# Designing a minibinder against an FMN-dependent NADH:quinone oxidoreductase

How does a small protein hold a surface that mixes oily rings with charged and polar groups? Burying nonpolar surface is favorable, but a polar group stripped of water needs a new partner. This site, on an FMN-dependent NADH:quinone oxidoreductase from Gammaproteobacteria, poses that problem across helices, strands and loops.

Target sequence: MMKVWHIDSSSRNEQSHSRRITQQFIDSLSKKTAVESNPLNVAAGLPFLTDAMIGSYFTPDEQRTAEQKSVISVSNDIVTSAKDADVWVIGVPIYNFSMPASFKAFIDLLCRSKETFTYTETGPVGLLENKQVFVVVASGGTEIGSDVDFLTPWLKHCLGFIGVENVHFIHADKYSPEKEEAIAQQIETMTNSLVAD

Starting binder, 88 residues: GSLYGYDAADYEGVEIDDEDMALVKYIKKLFNNDKFISDSTRKLGQKLLKDFYDAYDDAEKKKTKKSRGIAHVAYLDLVVDFYRVFGP

Folding the sequences together gives this model.
């Protein structure tokens, strides 16, 4: 049984390349092993990080006030999902050279002191281990991996910060029948590798 | 009062553990040694550190629920301010 966290963030439910390709990845994996999929639609909206949330993060759960517990409940659900999954499959379109605002809110809630990273006397260290993360980046105009792509390097850095070092990008740009075949082959290679381990 | 509006009565009996103190020690190194923050930012961080250590030492001496609440509020003001200045 492979536990998959399936994260989509495109503002479009239809005609979204990132949503189609993340589903294609999961369908490919499901043909090769049993999959328990946990979907999260980031585009539905998430609360923005506040000072109240930060204070709640640094209060032990058994000592949190009712208000503190309430303001972090969405982040707690995200953290629980992050820890439970073996594989993350993330769909994220480039909007204005970087991430959608909803996806930034998601990353802010995922980066949790004492849960996904912690502070030591010499600085922060990531706490997540043994995650395989696959990111479908979609772009209509921005060349993914170029100097004007500010999403990909930022996301790789944030995931590394919380201990996720096995991050693999699928570039969903320059759409053509040839590109679609290349993406399909890339997915088959990645899902074969996942089940070989 | 609390810089970020915390009420000590809400945190009575909350202790500061070893992980919390590791963070405080890291914060102390940053506010004392970081070369890029302004003098006013450094002085506020240093004041919040002093307020925390004073309240922490008092709570360790008194061991009352009330003194623990005061120390926890000082801790929260410190870490929220730290996060605004140096947070990831």
């Amino acid at each position: 049984m492979m536990k998959v966290w399936h994260i989509d963030s495109s503002s479009r439910n239809e005609q979204s390349h990132s949503r189609r390709i993340t589903q294609q990845f999961i369908d490919s994996l499901s043909k090769k092993t049993a999959v328990e999929s946990n979907p999260l639609n980031v585009a539905a909206g998430l609360p923005f990080l506040t000072d109240a949330m930060i204070g709640s993060y640094f209060t032990p759960d058994e000592q949190r006030t009712a208000e503190q517990k309430s303001v972090i409940s969405v982040s707690n659900d995200i953290v629980t999902s992050a820890k439970d999954a073996d594989v993350w499959v993330i769909g994220v379109p480039i909007y204005n050279f970087s991430m959608p605002a909803s996806f930034k809110a998601f990353i802010d809630l995922l980066c949790r002191s004492k849960e996904t990273f912690t502070y030591t006397e010499t600085g922060p260290v990531g706490l997540l281990e043994n995650k395989q993360v696959f990111v479908v980046v979609a772009s209509g105009g921005t060349e993914i991996g170029s100097d004007v792509d500010f999403l990909t390097p930022w996301l790789k850095h944030c995931l590394g910060f919380i201990g996720v070092e096995n991050v693999h990008f699928i570039h969903a740009d320059k759409y053509s029948p040839e590109k679609e075949e290349a993406i399909a082959q890339q997915i088959e290679t990645m899902t074969n590798s996942l089940v070989a381990d | 009062g609390s810089l970020y509006g915390y009420d000590a009565a809400d945190y009575e009996g909350v202790e500061i553990d070893d992980e919390d103190m590791a963070l405080v020690k890291y914060i102390k190194k940053l506010f004392n040694n970081d070369k890029f923050i302004s003098d006013s930012t450094r002085k506020l961080g240093q004041k919040l550190l002093k307020d925390f250590y004073d309240a922490y030492d008092d709570a360790e001496k008194k061991k009352t629920k009330k003194s623990r609440g005061i120390a926890h509020v000082a801790y929260l003001d410190l870490v929220v301010d730290f996060y605004r200045v140096f947070g990831p």

All structures and outcomes here are computed, not measured, with each mutation judged by how its predicted interface scores. Every variant is made from the template, the best binder so far, and compared with it.

## 1. Y26I

Tyr26, in the binder's first helix, lies against target Tyr119 and the stretch from Glu121 to Pro124. What happens when branched isoleucine replaces the ring?

Result: The variant scores below the template. Ile26 touches target Tyr119, Thr120 and Glu121 but misses Thr122, Gly123 and Pro124. It is probably too short to cover this loop as a broad ring does.

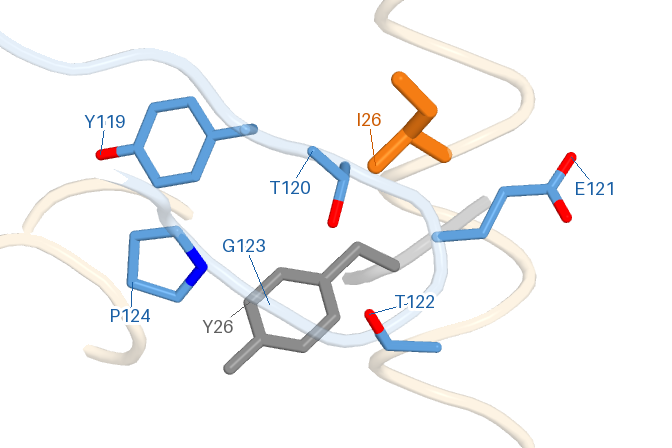
Y26I beside target Tyr119 through Pro124, with the old side chain gray, the new one orange and target residues blue. Dashes in these pictures mark polar contacts in a single prediction; the text follows the consensus of the predictions, so the two can differ.

## 2. E15K

The binder's loop residue Glu15 has no steady target contact. Does reversing its charge matter?

Result: The variant scores level with the template, which stays. Lys15 finds no partner either, so the charge probably faces water.

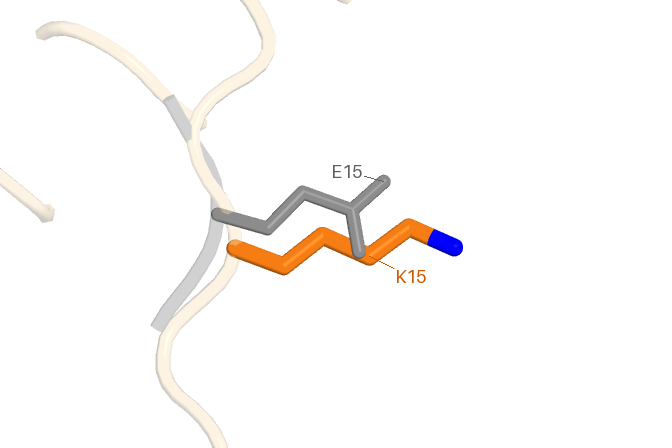
E15K, with no target residue near enough to draw.

## 3. L23M, Y26W and H72F

Binder Leu23 rests on target Phe58 and Tyr119, Tyr26 covers target Tyr119 and the following loop, and His72 touches and hydrogen-bonds to target Thr59. How do methionine, tryptophan and phenylalanine fare together?

Result: This variant scores above the template and replaces it. Met23 and Trp26 keep their predecessors' partners, while Phe72 gives up the hydrogen bond and lies against target Pro60. A flexible chain and larger nonpolar rings may fit these surfaces more closely, but no single mutation can take the credit.

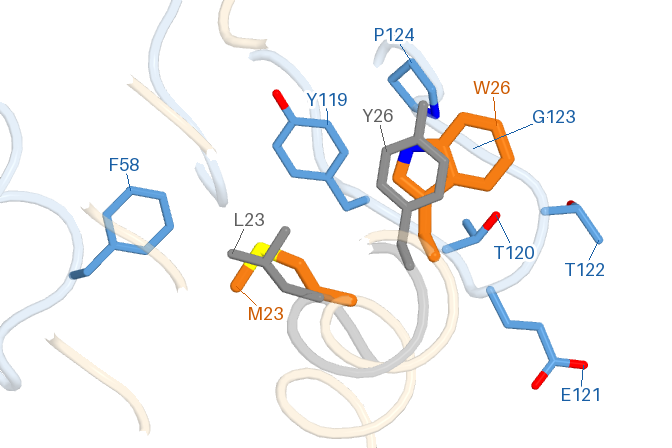
Y26W and L23M with target Phe58 and Tyr119 through Pro124.

## 4. K29L

Binder Lys29 donates a hydrogen bond to the backbone of target Glu121. What follows if leucine takes its place?

Result: It scores about the same, and lysine is kept. Leu29 cannot make that bond and only grazes Glu121, suggesting that the bond contributes little.

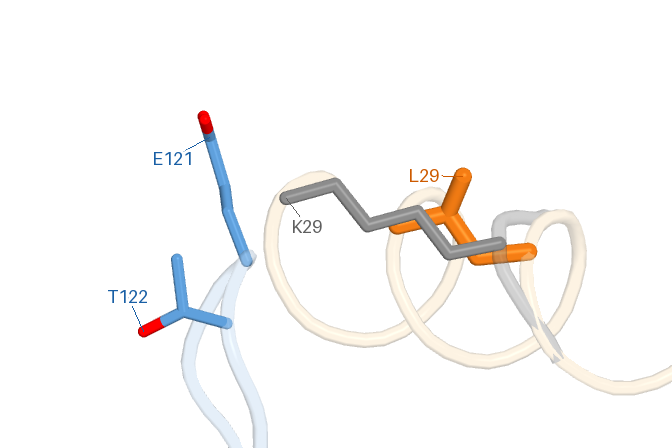
K29L near target Glu121 and Thr122.

## 5. R84K

Arg84, in the binder's third helix, forms a salt bridge with target Asp51. Are two positive side chains interchangeable here?

Result: Lysine scores above arginine, giving a new template. Lys84 keeps the salt bridge and also packs against Asp51, while binder Val80 gains contact with target Ile54. The slimmer side chain may let this helix settle closer.

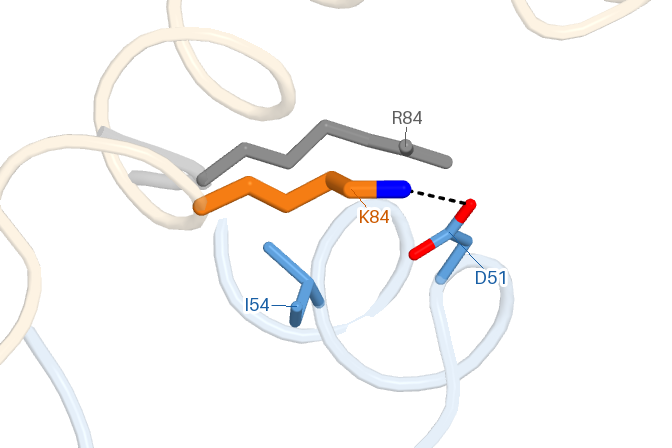
R84K with target Asp51 and Ile54.

## 6. E12P

Binder Glu12 sits in a loop with no lasting hold on the target. What does proline do there?

Result: The variant scores above the template, and Pro12 is carried forward. It only brushes target Gln63, though the backbone of distant binder Pro88 gains a hydrogen bond to target Tyr119. Proline restricts backbone rotation and may steady the loop, but the contacts do not establish this.

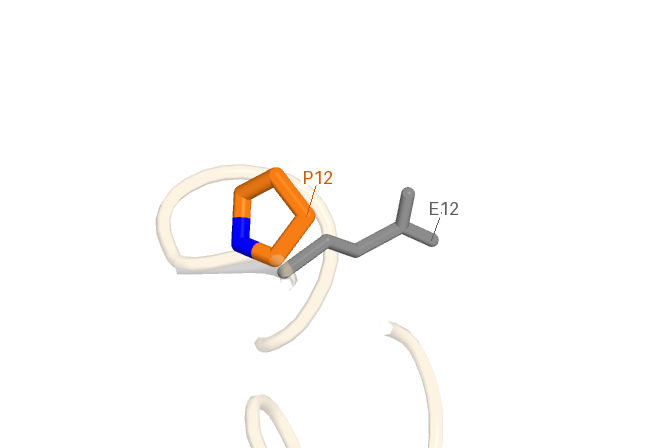
E12P, with no target residue within drawing range.

## 7. V14I

Val14, in the same binder loop, touches target Gln63. What does one more carbon change?

Result: The two score alike, so valine stays. Ile14 reaches target Pro60 as well as Gln63, but the added contact apparently counts for little.

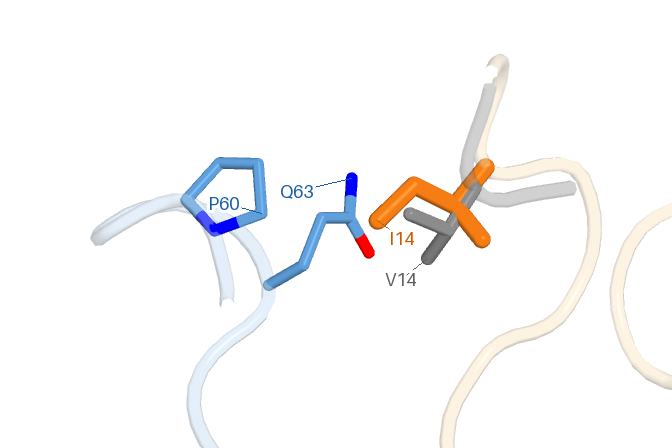
V14I next to target Pro60 and Gln63.

## 8. V79I

Val79, in the binder's third helix, presses against target Phe58. How does the same extra carbon fare here?

Result: This variant scores below the template. Ile79 still meets Phe58, but binder Asp17 loses its salt bridge to target Lys114, and binder Ala22 and Tyr11 lose contact with target Thr120 and Thr65, respectively. The space may already be full, so that added bulk shifts the binder.

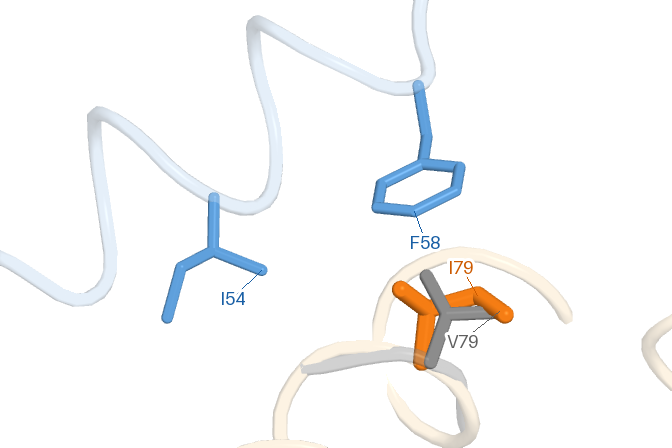
V79I with target Ile54 and Phe58.

## 9. K84R

Binder Lys84 both packs against target Asp51 and pairs with its charge. What does arginine do now that Pro12 is present?

Result: Arginine scores below lysine, which remains. The salt bridge survives but the packing goes, in agreement with variant 5. Fit, as well as charge, seems to matter.

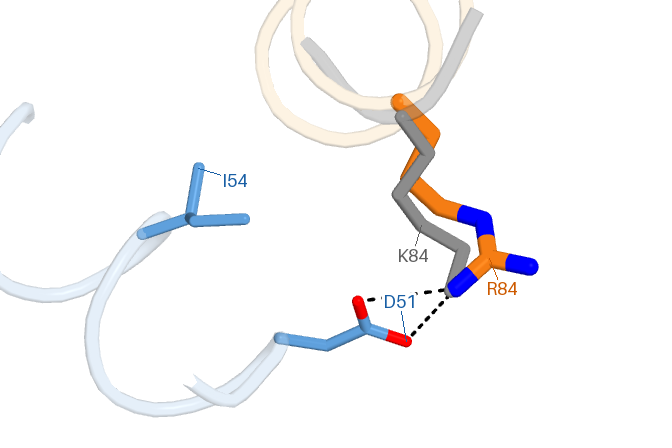
K84R beside target Asp51 and Ile54.

## 10. V14I and V79I

Binder Val14 touches target Gln63, and binder Val79 touches target Phe58. What if both become isoleucine?

Result: The pair scores below the template. Ile14 again adds target Pro60 and Ile79 stays on Phe58, while the binder's links to target Lys114 through Asp17 and Thr120 through Ala22 again disappear. The single mutations point to V79I as the likely cause.

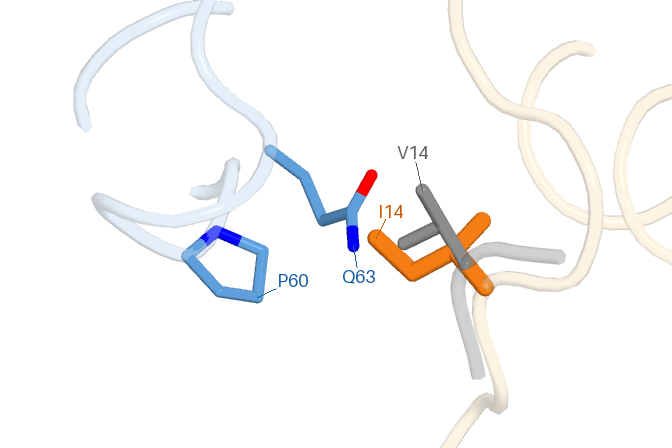
V14I with target Pro60 and Gln63.

## 11. E15K

Binder Glu15 still has no steady partner. Does lysine behave differently in the present template?

Result: It scores on a par with the template and is not adopted. Lys15 makes no steady contact. The hydrogen bond from binder Pro88 to target Tyr119 vanishes without evident cost, so that bond is probably minor.

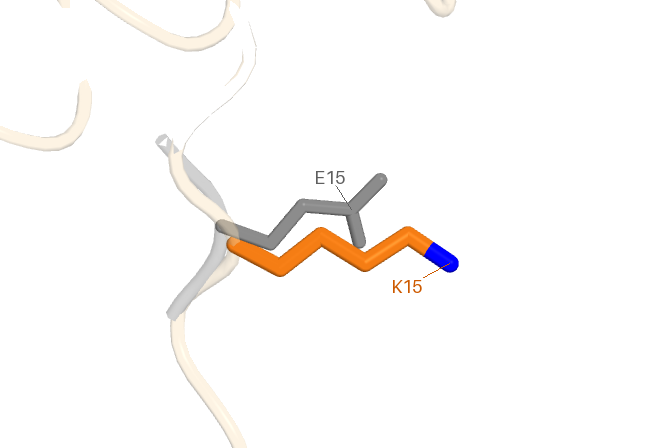
E15K, with no target residue close enough to show.

## 12. P88V

Pro88, the binder's last residue, rests against target Phe117 and Phe161, and its backbone hydrogen-bonds to target Tyr119. How does similarly sized valine compare?

Result: The variant scores far below the template. Val88 keeps the hydrogen bond and the Phe161 contact but loses Phe117. Proline's compact ring probably fits against both aromatic rings while restraining the chain end.

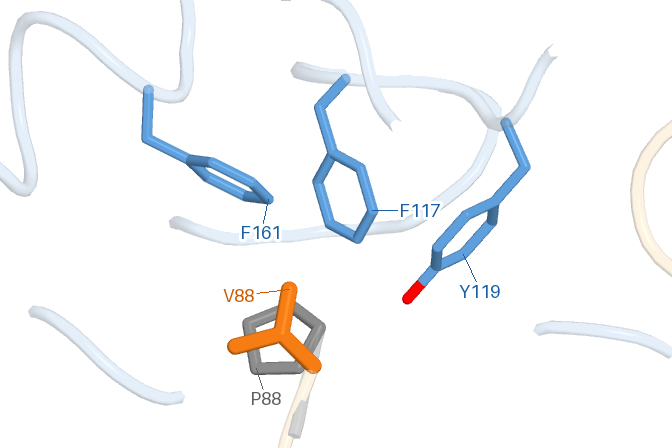
P88V among target Phe117, Tyr119 and Phe161.

## 13. Y6F, G69A and V79I

Binder Tyr6 skims target Asp51, Gly55 and Gln68, Gly69 has no steady target contact, and Val79 meets target Phe58. What comes of removing a hydroxyl and adding two carbons?

Result: Together they score below the template. Phe6 settles on target Gly55, Ala69 has no steady partner, and Ile79 stays on Phe58. Binder Asp17 again loses target Lys114. V79I could account for the drop, leaving the other two mutations unresolved.

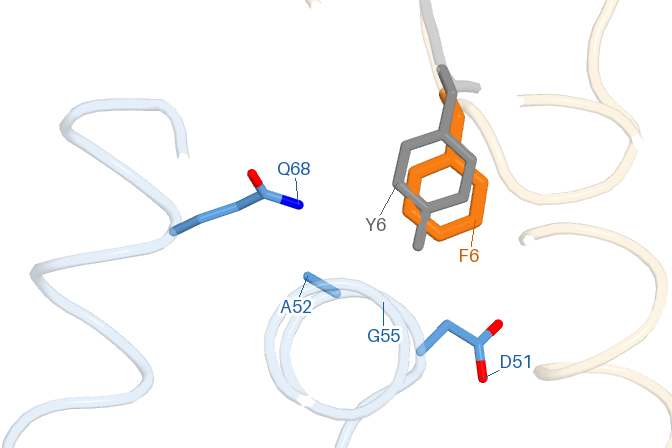
Y6F near target Asp51, Ala52, Gly55 and Gln68.

## 14. K25A

Lys25, in the binder's first helix, lies against target Glu121 and forms a salt bridge with it. What happens on trimming it to alanine?

Result: The variant scores even with the template, which is retained. Ala25 hardly reaches Glu121. The lost charge pair may be exposed enough that water readily substitutes for it.

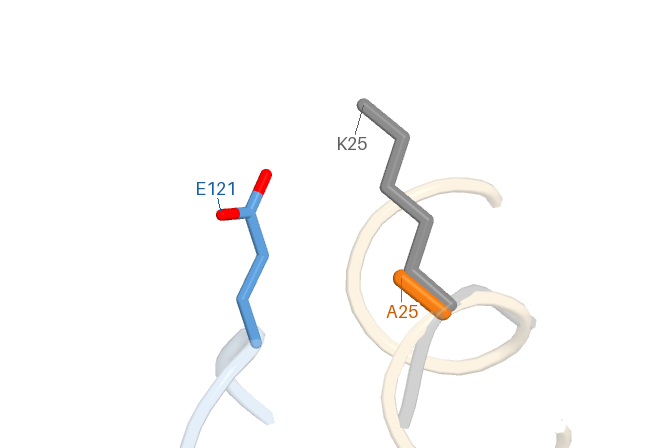
K25A opposite target Glu121.

## 15. E19I and G69A

Binder Glu19, in a loop, just grazes target Lys114, while Gly69, in the third helix, has no steady target contact. What do isoleucine and alanine do together?

Result: The variant scores above the template and takes its place. Neither new side chain steadily touches the target. Instead, the backbones of binder Gly13 and Val14 gain hydrogen bonds to target Gln63, and binder Asp18 meets target Pro60. Some contacts go, including binder Asp17's salt bridge, so losing it cannot alone explain the V79I results. Alanine may stabilize the helix and isoleucine may reshape the loop, but their effects are not separated.

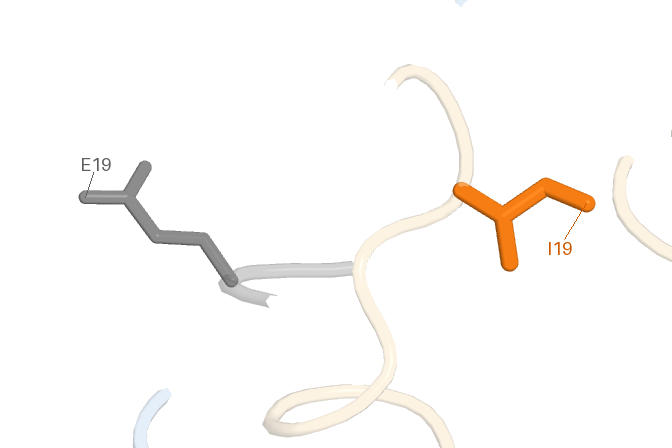
E19I, with the old binder laid onto the new pose and no target residue near enough to draw.

## What this target wants

Variant 15 is the best overall. It carries E12P, E19I, L23M, Y26W, G69A, H72F and R84K, scores far above the starting binder, and has a confidently predicted interface.

Final binder: GSLYGYDAADYPGVEIDDIDMAMVKWIKKLFNNDKFISDSTRKLGQKLLKDFYDAYDDAEKKKTKKSRAIAFVAYLDLVVDFYKVFGP

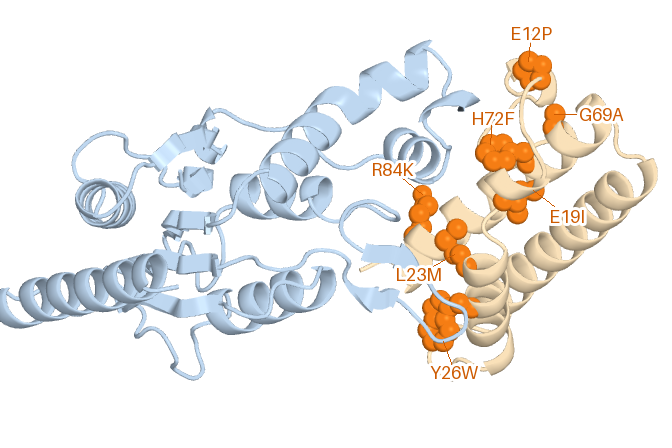
The final complex, with the target pale blue, the binder pale orange and side chains that differ from the start as orange spheres.

The predictions favor closely fitted nonpolar contacts. Binder position 26 suits a broad aromatic ring across target Tyr119 and Glu121 to Pro124, and position 88 suits proline against target Phe117 and Phe161. Binder Met23, Leu76, Val79 and Tyr83 surround target Phe58, with Phe72 on target Thr59 and Pro60. Of these, Leu76 and Tyr83 are untested, and Met23 and Phe72 are supported only together with Trp26.

At target Asp51, the predictions prefer lysine in binder position 84. They also favor Pro12 and the Ile19 and Ala69 pair, probably for effects on the binder's own shape. Binder positions 14, 15, 25 and 29 tolerate the changes tried. What they disfavor is isoleucine at binder position 26 or 79, arginine at 84 and, most of all, valine in place of Pro88.